The target is a sigma factor-like helix-turn-helix DNA-binding protein from Haloarculaceae. The site on it is mostly helical, with a short loop joining two of its helices.

Target sequence: MSDIDIDAVLDRAGFDPEESVLTRRQAAVLALRERDLTQSTIADRFGTSRANVASIEASARENVRKARETVAVADAL

The binder is an antibody Fv that starts as: VH: EVKLDETGGGLVQPGRPMKLSCVASGFTFSKLAMNWVRQSPEKGLEWVAQIQQSIFDAETYYSDSVKGRFTISRDDSKSSVYLQMNNLRAEDMGIYYCTSRVGSITYWGQGTLVTVSA VL: DVVMTQTPLSLPVSLGDQASISCRSSQSLLDDDGENSLHWYLQKPGQSPKLLIYKASNRFSGVPDRFSGSGSGTDFTLKISRVEAEDLGVYFCSQDYYDPPTFGGGTKLEIK

Backbone model:
């Protein structure tokens, strides 16, 4: 896969940080993970630490988990 | 080829400010985090600050020894990163390097000497 | 912070000798690609650190094959098979798996 344009991916997904529980950096990391990039490959791509990418992903997935649970509860009310 | 070129070092009295600059070329500057690393005889090599790329909102991080006194910033249109150093202390003395990790490789500038003398 | 411990601090050699330098980290540097975020640099007087080996065992472009790196996890070794005058200086290991990146204290390779 050639170079991924994160801005284009997020725009096509309709990402809006004011409407989302995800920050832009969280959404970007999740988008790259969905494309099977490892945390270390993402770290290399952005010139940041592997530990930083792991922390961002963990926070992103927790936010997604909470959002899914909230929708499930609301739908069951 | 990747090049990093630091300027702005020199002699400064304790408590005074100084600003360092680094101009980068040979990579897409806006896509990468930028760092300052310093070197002294007493502490060796020591990371000072990082500024992330704009996709991470140019978020900044500092070592505890400089937090509150130093400010890192970037100007992507000039491919430049800066380090504003306020309230300089003797322990801040050393050679300051601008660094960036491009892929798996960390590149270093030639360094700029900061001397703090009473 | 991850502590990087280098031994020895000083390594006197004769030209043509083999040299071996150890670096140990307080945390594992083995990543999810099976690579180690451990790097080796040489710094000569008046110069910035110059990369020799990245990710434990990969020689950087232009580095002679007499330099080799090995190890995984927490224990790493840099080896120079036949020391030349241009190899003299201070060697540093570093890790950039964790924030902040941290550096070994250096090993001075010098003539006996």

Binder residues carry H: for the heavy chain or L: for the light chain, and target residues have no prefix. Numbering is sequential along each chain and follows no antibody scheme. All structures and binding effects here are computed, and only experiments could confirm them.

Q: The first step is A to F at position H:33, in CDR-H1. What does the larger side chain do?

A: It is predicted to impair binding, so the starting sequence remains the working design. Alanine only grazes F46 and G47, and with phenylalanine the complex cannot be modelled reliably. There may be too little room for a ring beside the target's loop.

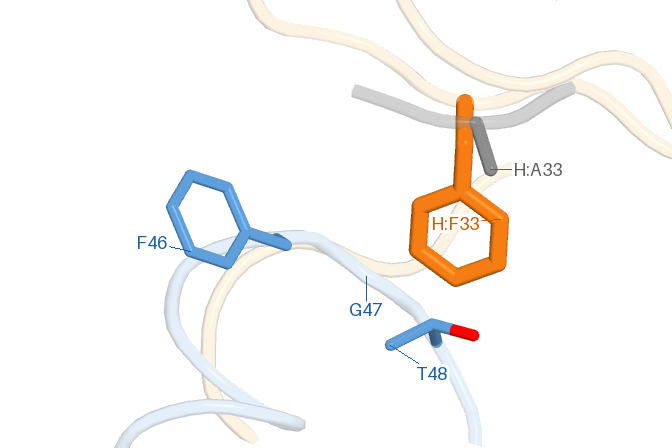
A to F at position H:33 is laid onto the earlier design's pose, with the old side chain gray, the new one orange and target residues F46, G47 and T48 blue. These views use one predicted model apiece and draw its polar contacts as dashes; the description keeps to bonds found in a majority of the models.

Q: How does D to L at position L:32, in CDR-L1, fare?

A: It scores below the working design and is dropped. The aspartate hydrogen-bonds to the backbone of Q39 and S40 and to the S40 side chain, and it lies against R50 in a salt bridge. The variant has no dependable pose, but a leucine side chain can make none of those polar bonds, which probably explains the loss.

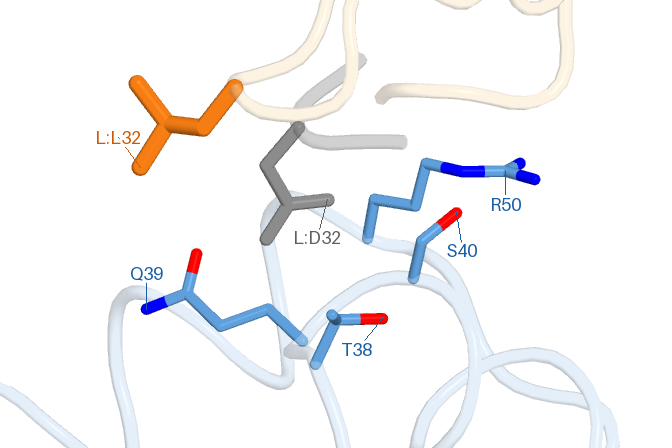
D to L at position L:32 is shown with target residues T38, Q39, S40 and R50.

Q: Next door, D to E at position L:33 keeps the charge. What follows?

A: Predicted affinity falls, and aspartate stays. It rests on T38 and hydrogen-bonds to T38 and T41, whereas the glutamate variant cannot be placed with confidence. Hydrogen bonds depend on geometry, so one extra methylene may carry the carboxylate past the two threonines.

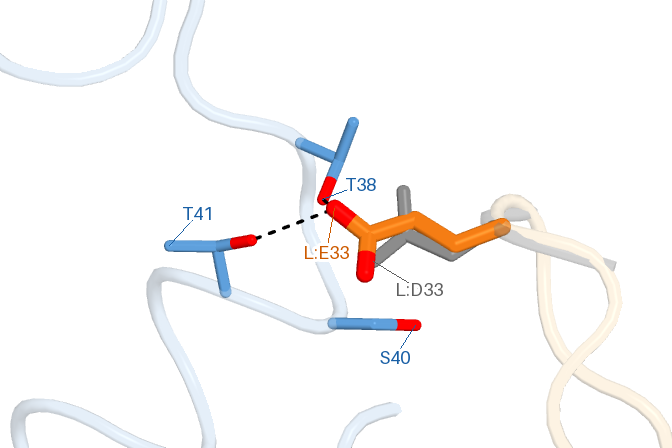
D to E at position L:33 appears beside target residues T38, S40 and T41.

Q: What comes of I to L at position H:55, in CDR-H2?

A: Predicted binding is about unchanged, and isoleucine is retained. Isoleucine brushes I6, D7, R24, R25 and A28, while leucine settles against R24, R25, A28 and F46. H:F56 also gains contact with T48 and I56, and H:D57 forms a salt bridge with R25. These added contacts bring no clear benefit.

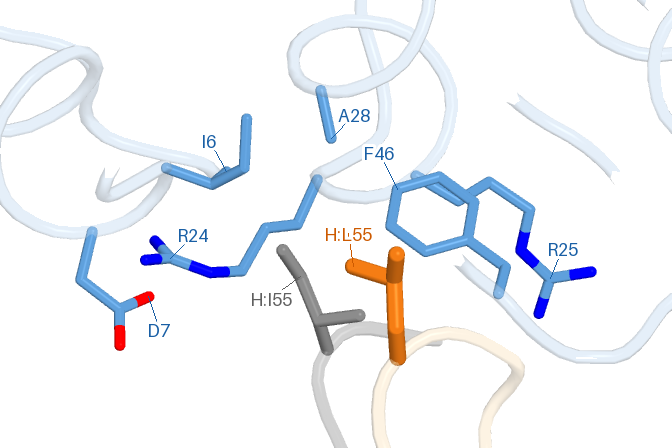
I to L at position H:55 is shown among target residues I6, D7, R24, R25, A28 and F46.

Q: What happens with D to Q at position L:99, in CDR-L3?

A: Predicted affinity falls sharply, and the replacement is discarded. Aspartate hydrogen-bonds to S49, while the glutamine variant yields no trustworthy model of the complex. Glutamine is both longer and uncharged, and either difference could weaken that bond.

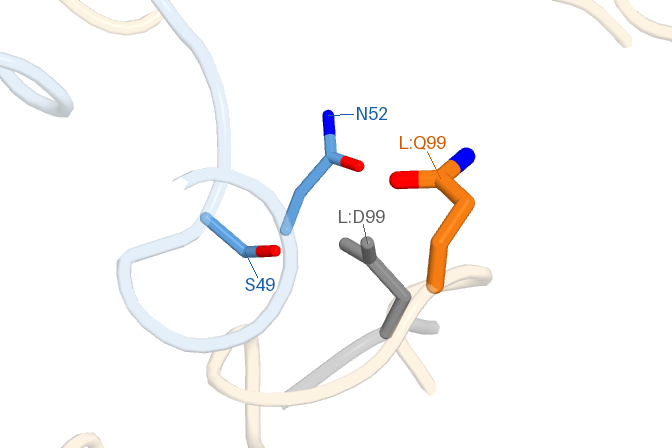
D to Q at position L:99 is shown with target residues S49 and N52.

Q: Back in CDR-H2, what is the effect of F to L at position H:56?

A: The replacement is computed to be favorable and enters the working design. Leucine lies against R25 and F46, just as phenylalanine does. Around it, H:A33 gains a backbone-to-backbone hydrogen bond with F46, H:Q52 bonds to T48, and H:I55 meets F46. A smaller hydrophobic group may let the neighboring residues sit closer to the target.

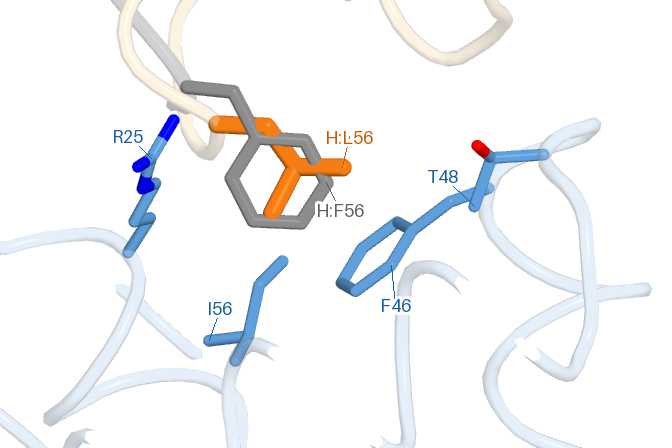
F to L at position H:56 appears with target residues R25, F46, T48 and I56.

Q: How does Y to M at position L:97, in CDR-L3, turn out?

A: Predicted affinity rises, and methionine is carried forward. Both residues rest on R50 and make a main-chain hydrogen bond with the backbone of A51. Elsewhere, H:Q52 and H:Y61 gain hydrogen bonds to N52, and H:Q52 trades its bond to T48 for simple contact. H:I55 leaves F46, and H:D57 no longer leans on R25. Flexible methionine may follow the arginine's shape more easily, though the local contacts do not settle this.

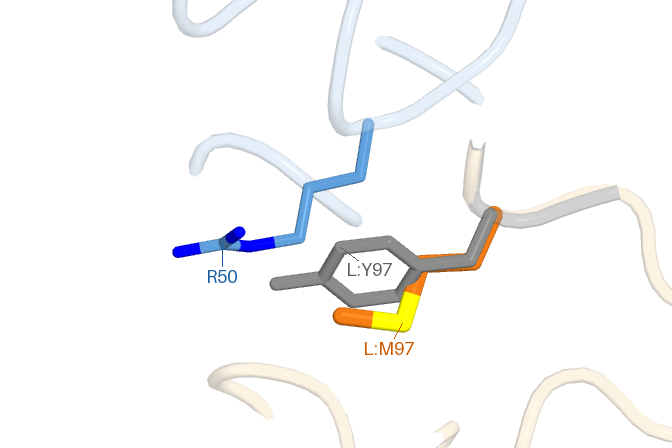
Y to M at position L:97 is shown beside target residue R50.

Q: What about its neighbor, with D to S at position L:96?

A: This step is computed to be unfavorable, so aspartate remains. Aspartate only skims S49, and serine only skims T48, S49 and R50. H:Q50 and H:Q53 gain hydrogen bonds to the backbone of G47 and R45, respectively, but H:A33 loses its bond to F46, and H:Q52 loses its contact with T48 and its bond to N52. The effect seems indirect, perhaps through how the heavy chain is seated.

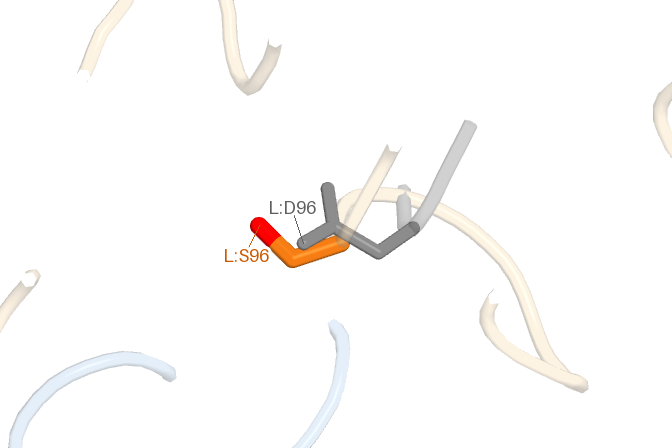
D to S at position L:96 is shown with no target residue near enough to draw.

Q: What does D to T at position H:57, in CDR-H2, do?

A: It scores far below the working design and is not kept. Aspartate lightly touches T23, R24 and R25, threonine grazes only R25, and H:Y61 loses its hydrogen bond to N52. These contacts hardly explain so large a drop. Removing a negative charge near two arginines may cost longer-range attraction.

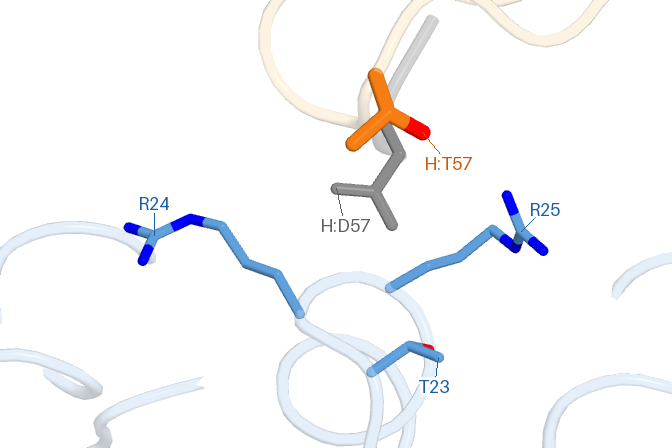
D to T at position H:57 appears with target residues T23, R24 and R25.

Q: Q to N at position H:53 shortens an amide side chain in the same loop. What is the result?

A: It is predicted to improve binding and joins the working design. Both amides lie against F46. H:Q52 goes from touching T48 to hydrogen-bonding with it again, H:I55 returns to F46, and H:D57 to R25. The shorter side chain probably lets the loop fit more snugly.

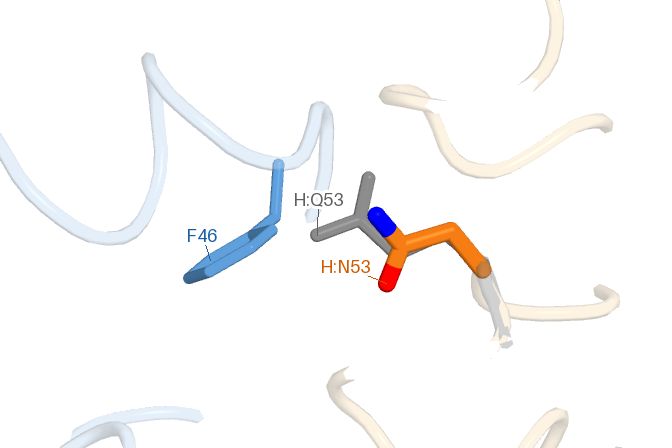
Q to N at position H:53 is shown beside target residue F46.

Q: How does I to W at position H:55 compare?

A: Predicted affinity falls steeply, and isoleucine stays. Tryptophan contacts I6 and F46, as isoleucine now does, and H:L56 reaches T48. However, the hydrogen bonds from H:Q52 to N52 and from H:D57 to the R25 backbone disappear, suggesting that the bulky ring displaces the loop.

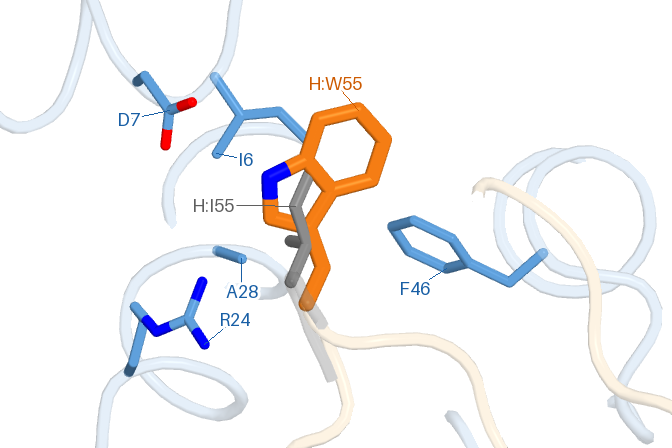
I to W at position H:55 is shown among target residues I6, D7, R24, A28 and F46.

Q: What follows from A to V at position H:33?

A: It is computed to be strongly unfavorable and is dropped. Alanine's backbone hydrogen bond with F46 gives way to valine pressing on G47. H:L32 and H:N53 lose contact with F46, and H:Q52 loses its bond to N52. Together with the phenylalanine result, this points to a space that fits only a very small residue.

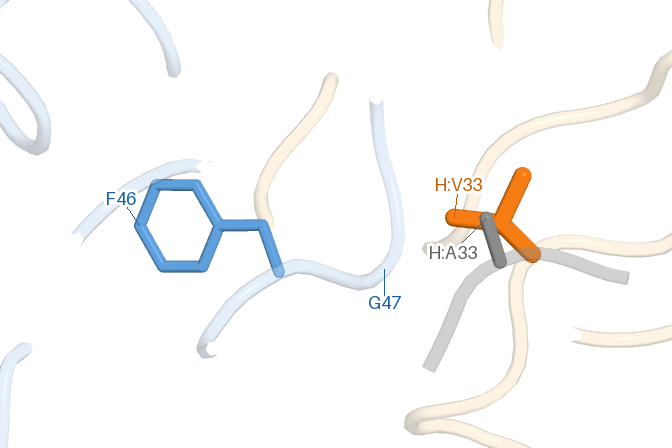
A to V at position H:33 appears beside target residues F46 and G47.

Q: What is the effect of N to M at position H:53?

A: The variant scores far below the working design, which keeps asparagine. Methionine still lies on F46, and H:I55 gains contact with R24, so the contacts leave the drop unexplained. Since asparagine also outperforms glutamine, a short side chain may matter here.

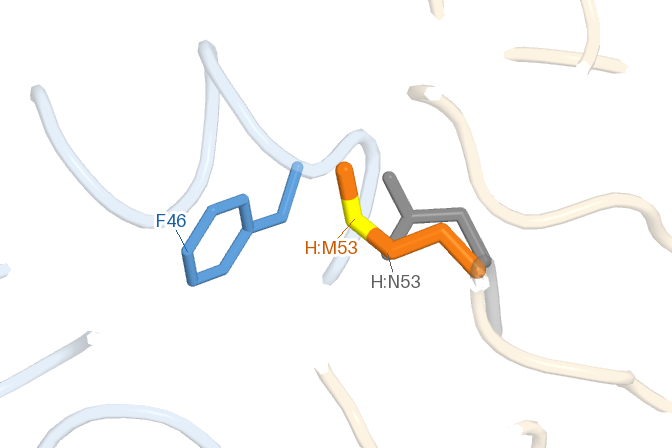
N to M at position H:53 is shown with target residue F46.

Q: D to N at position L:32 swaps an acid for its amide. How does it fare?

A: It is predicted to impair binding severely, and aspartate is retained. The hydrogen bonds to Q39 and S40 and the salt bridge with R50 vanish, leaving asparagine just brushing R50. L:D31 shifts its packing from S40 to R50, H:Q52 loses its bond to N52, and H:N53 leaves F46. With leucine also unfavorable, the negative charge is probably what this position needs.

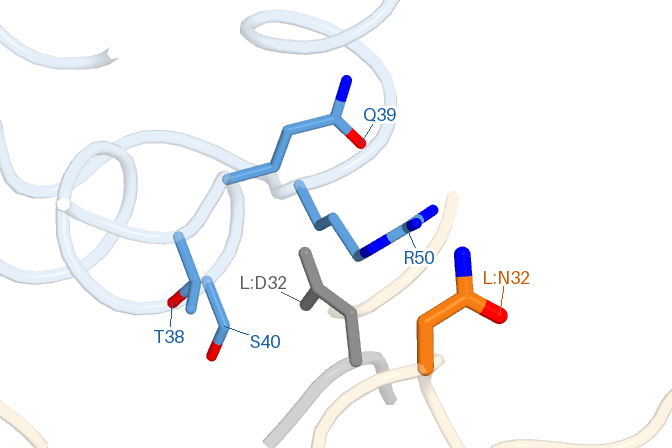
D to N at position L:32 appears with target residues T38, Q39, S40 and R50.

Q: What comes of I to T at position H:55?

A: Predicted affinity rises, and threonine is adopted. Isoleucine rests on I6 and F46, whereas threonine rests on D7 and F46 and hydrogen-bonds to D7. Its small size and hydroxyl may suit this partly polar patch, where leucine makes little difference and tryptophan is costly.

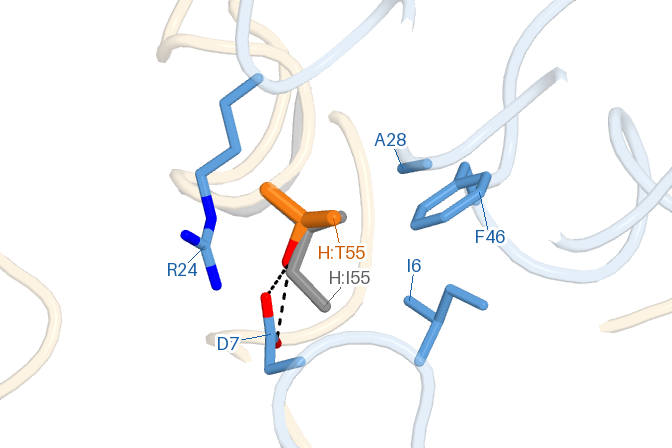
I to T at position H:55 is shown among target residues I6, D7, R24, A28 and F46.

The best design overall combines F to L at position H:56, Y to M at position L:97, Q to N at position H:53 and I to T at position H:55. It scores far above the start, and its interface is predicted with confidence.

Final sequence: VH: EVKLDETGGGLVQPGRPMKLSCVASGFTFSKLAMNWVRQSPEKGLEWVAQIQNSTLDAETYYSDSVKGRFTISRDDSKSSVYLQMNNLRAEDMGIYYCTSRVGSITYWGQGTLVTVSA VL: DVVMTQTPLSLPVSLGDQASISCRSSQSLLDDDGENSLHWYLQKPGQSPKLLIYKASNRFSGVPDRFSGSGSGTDFTLKISRVEAEDLGVYFCSQDMYDPPTFGGGTKLEIK

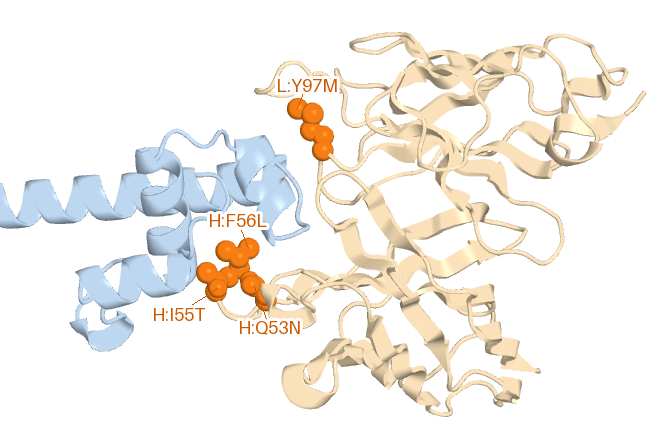
The whole final complex is shown with the target pale blue, the binder pale orange and the side chains that differ from the start as orange spheres.

For this target, the predictions favor short acidic side chains on the light chain: L:D32 against Q39, S40 and R50, L:D33 against T38 and T41, and L:D99 against S49. Aspartate is also preferred at H:57, near R25, and at L:96. H:R101 and L:K55 form salt bridges with D44, H:E59 pairs with R25, and H:Q52 bonds to T48 and N52, although no step tests these positions.

Around F46, the predictions favor compact residues: alanine at H:33, asparagine at H:53, threonine at H:55 and leucine at H:56. Against R50, methionine is preferred to tyrosine at L:97. The changes to avoid are added bulk beside F46 and G47, loss of charge at the tested aspartates, and a longer acid at L:33.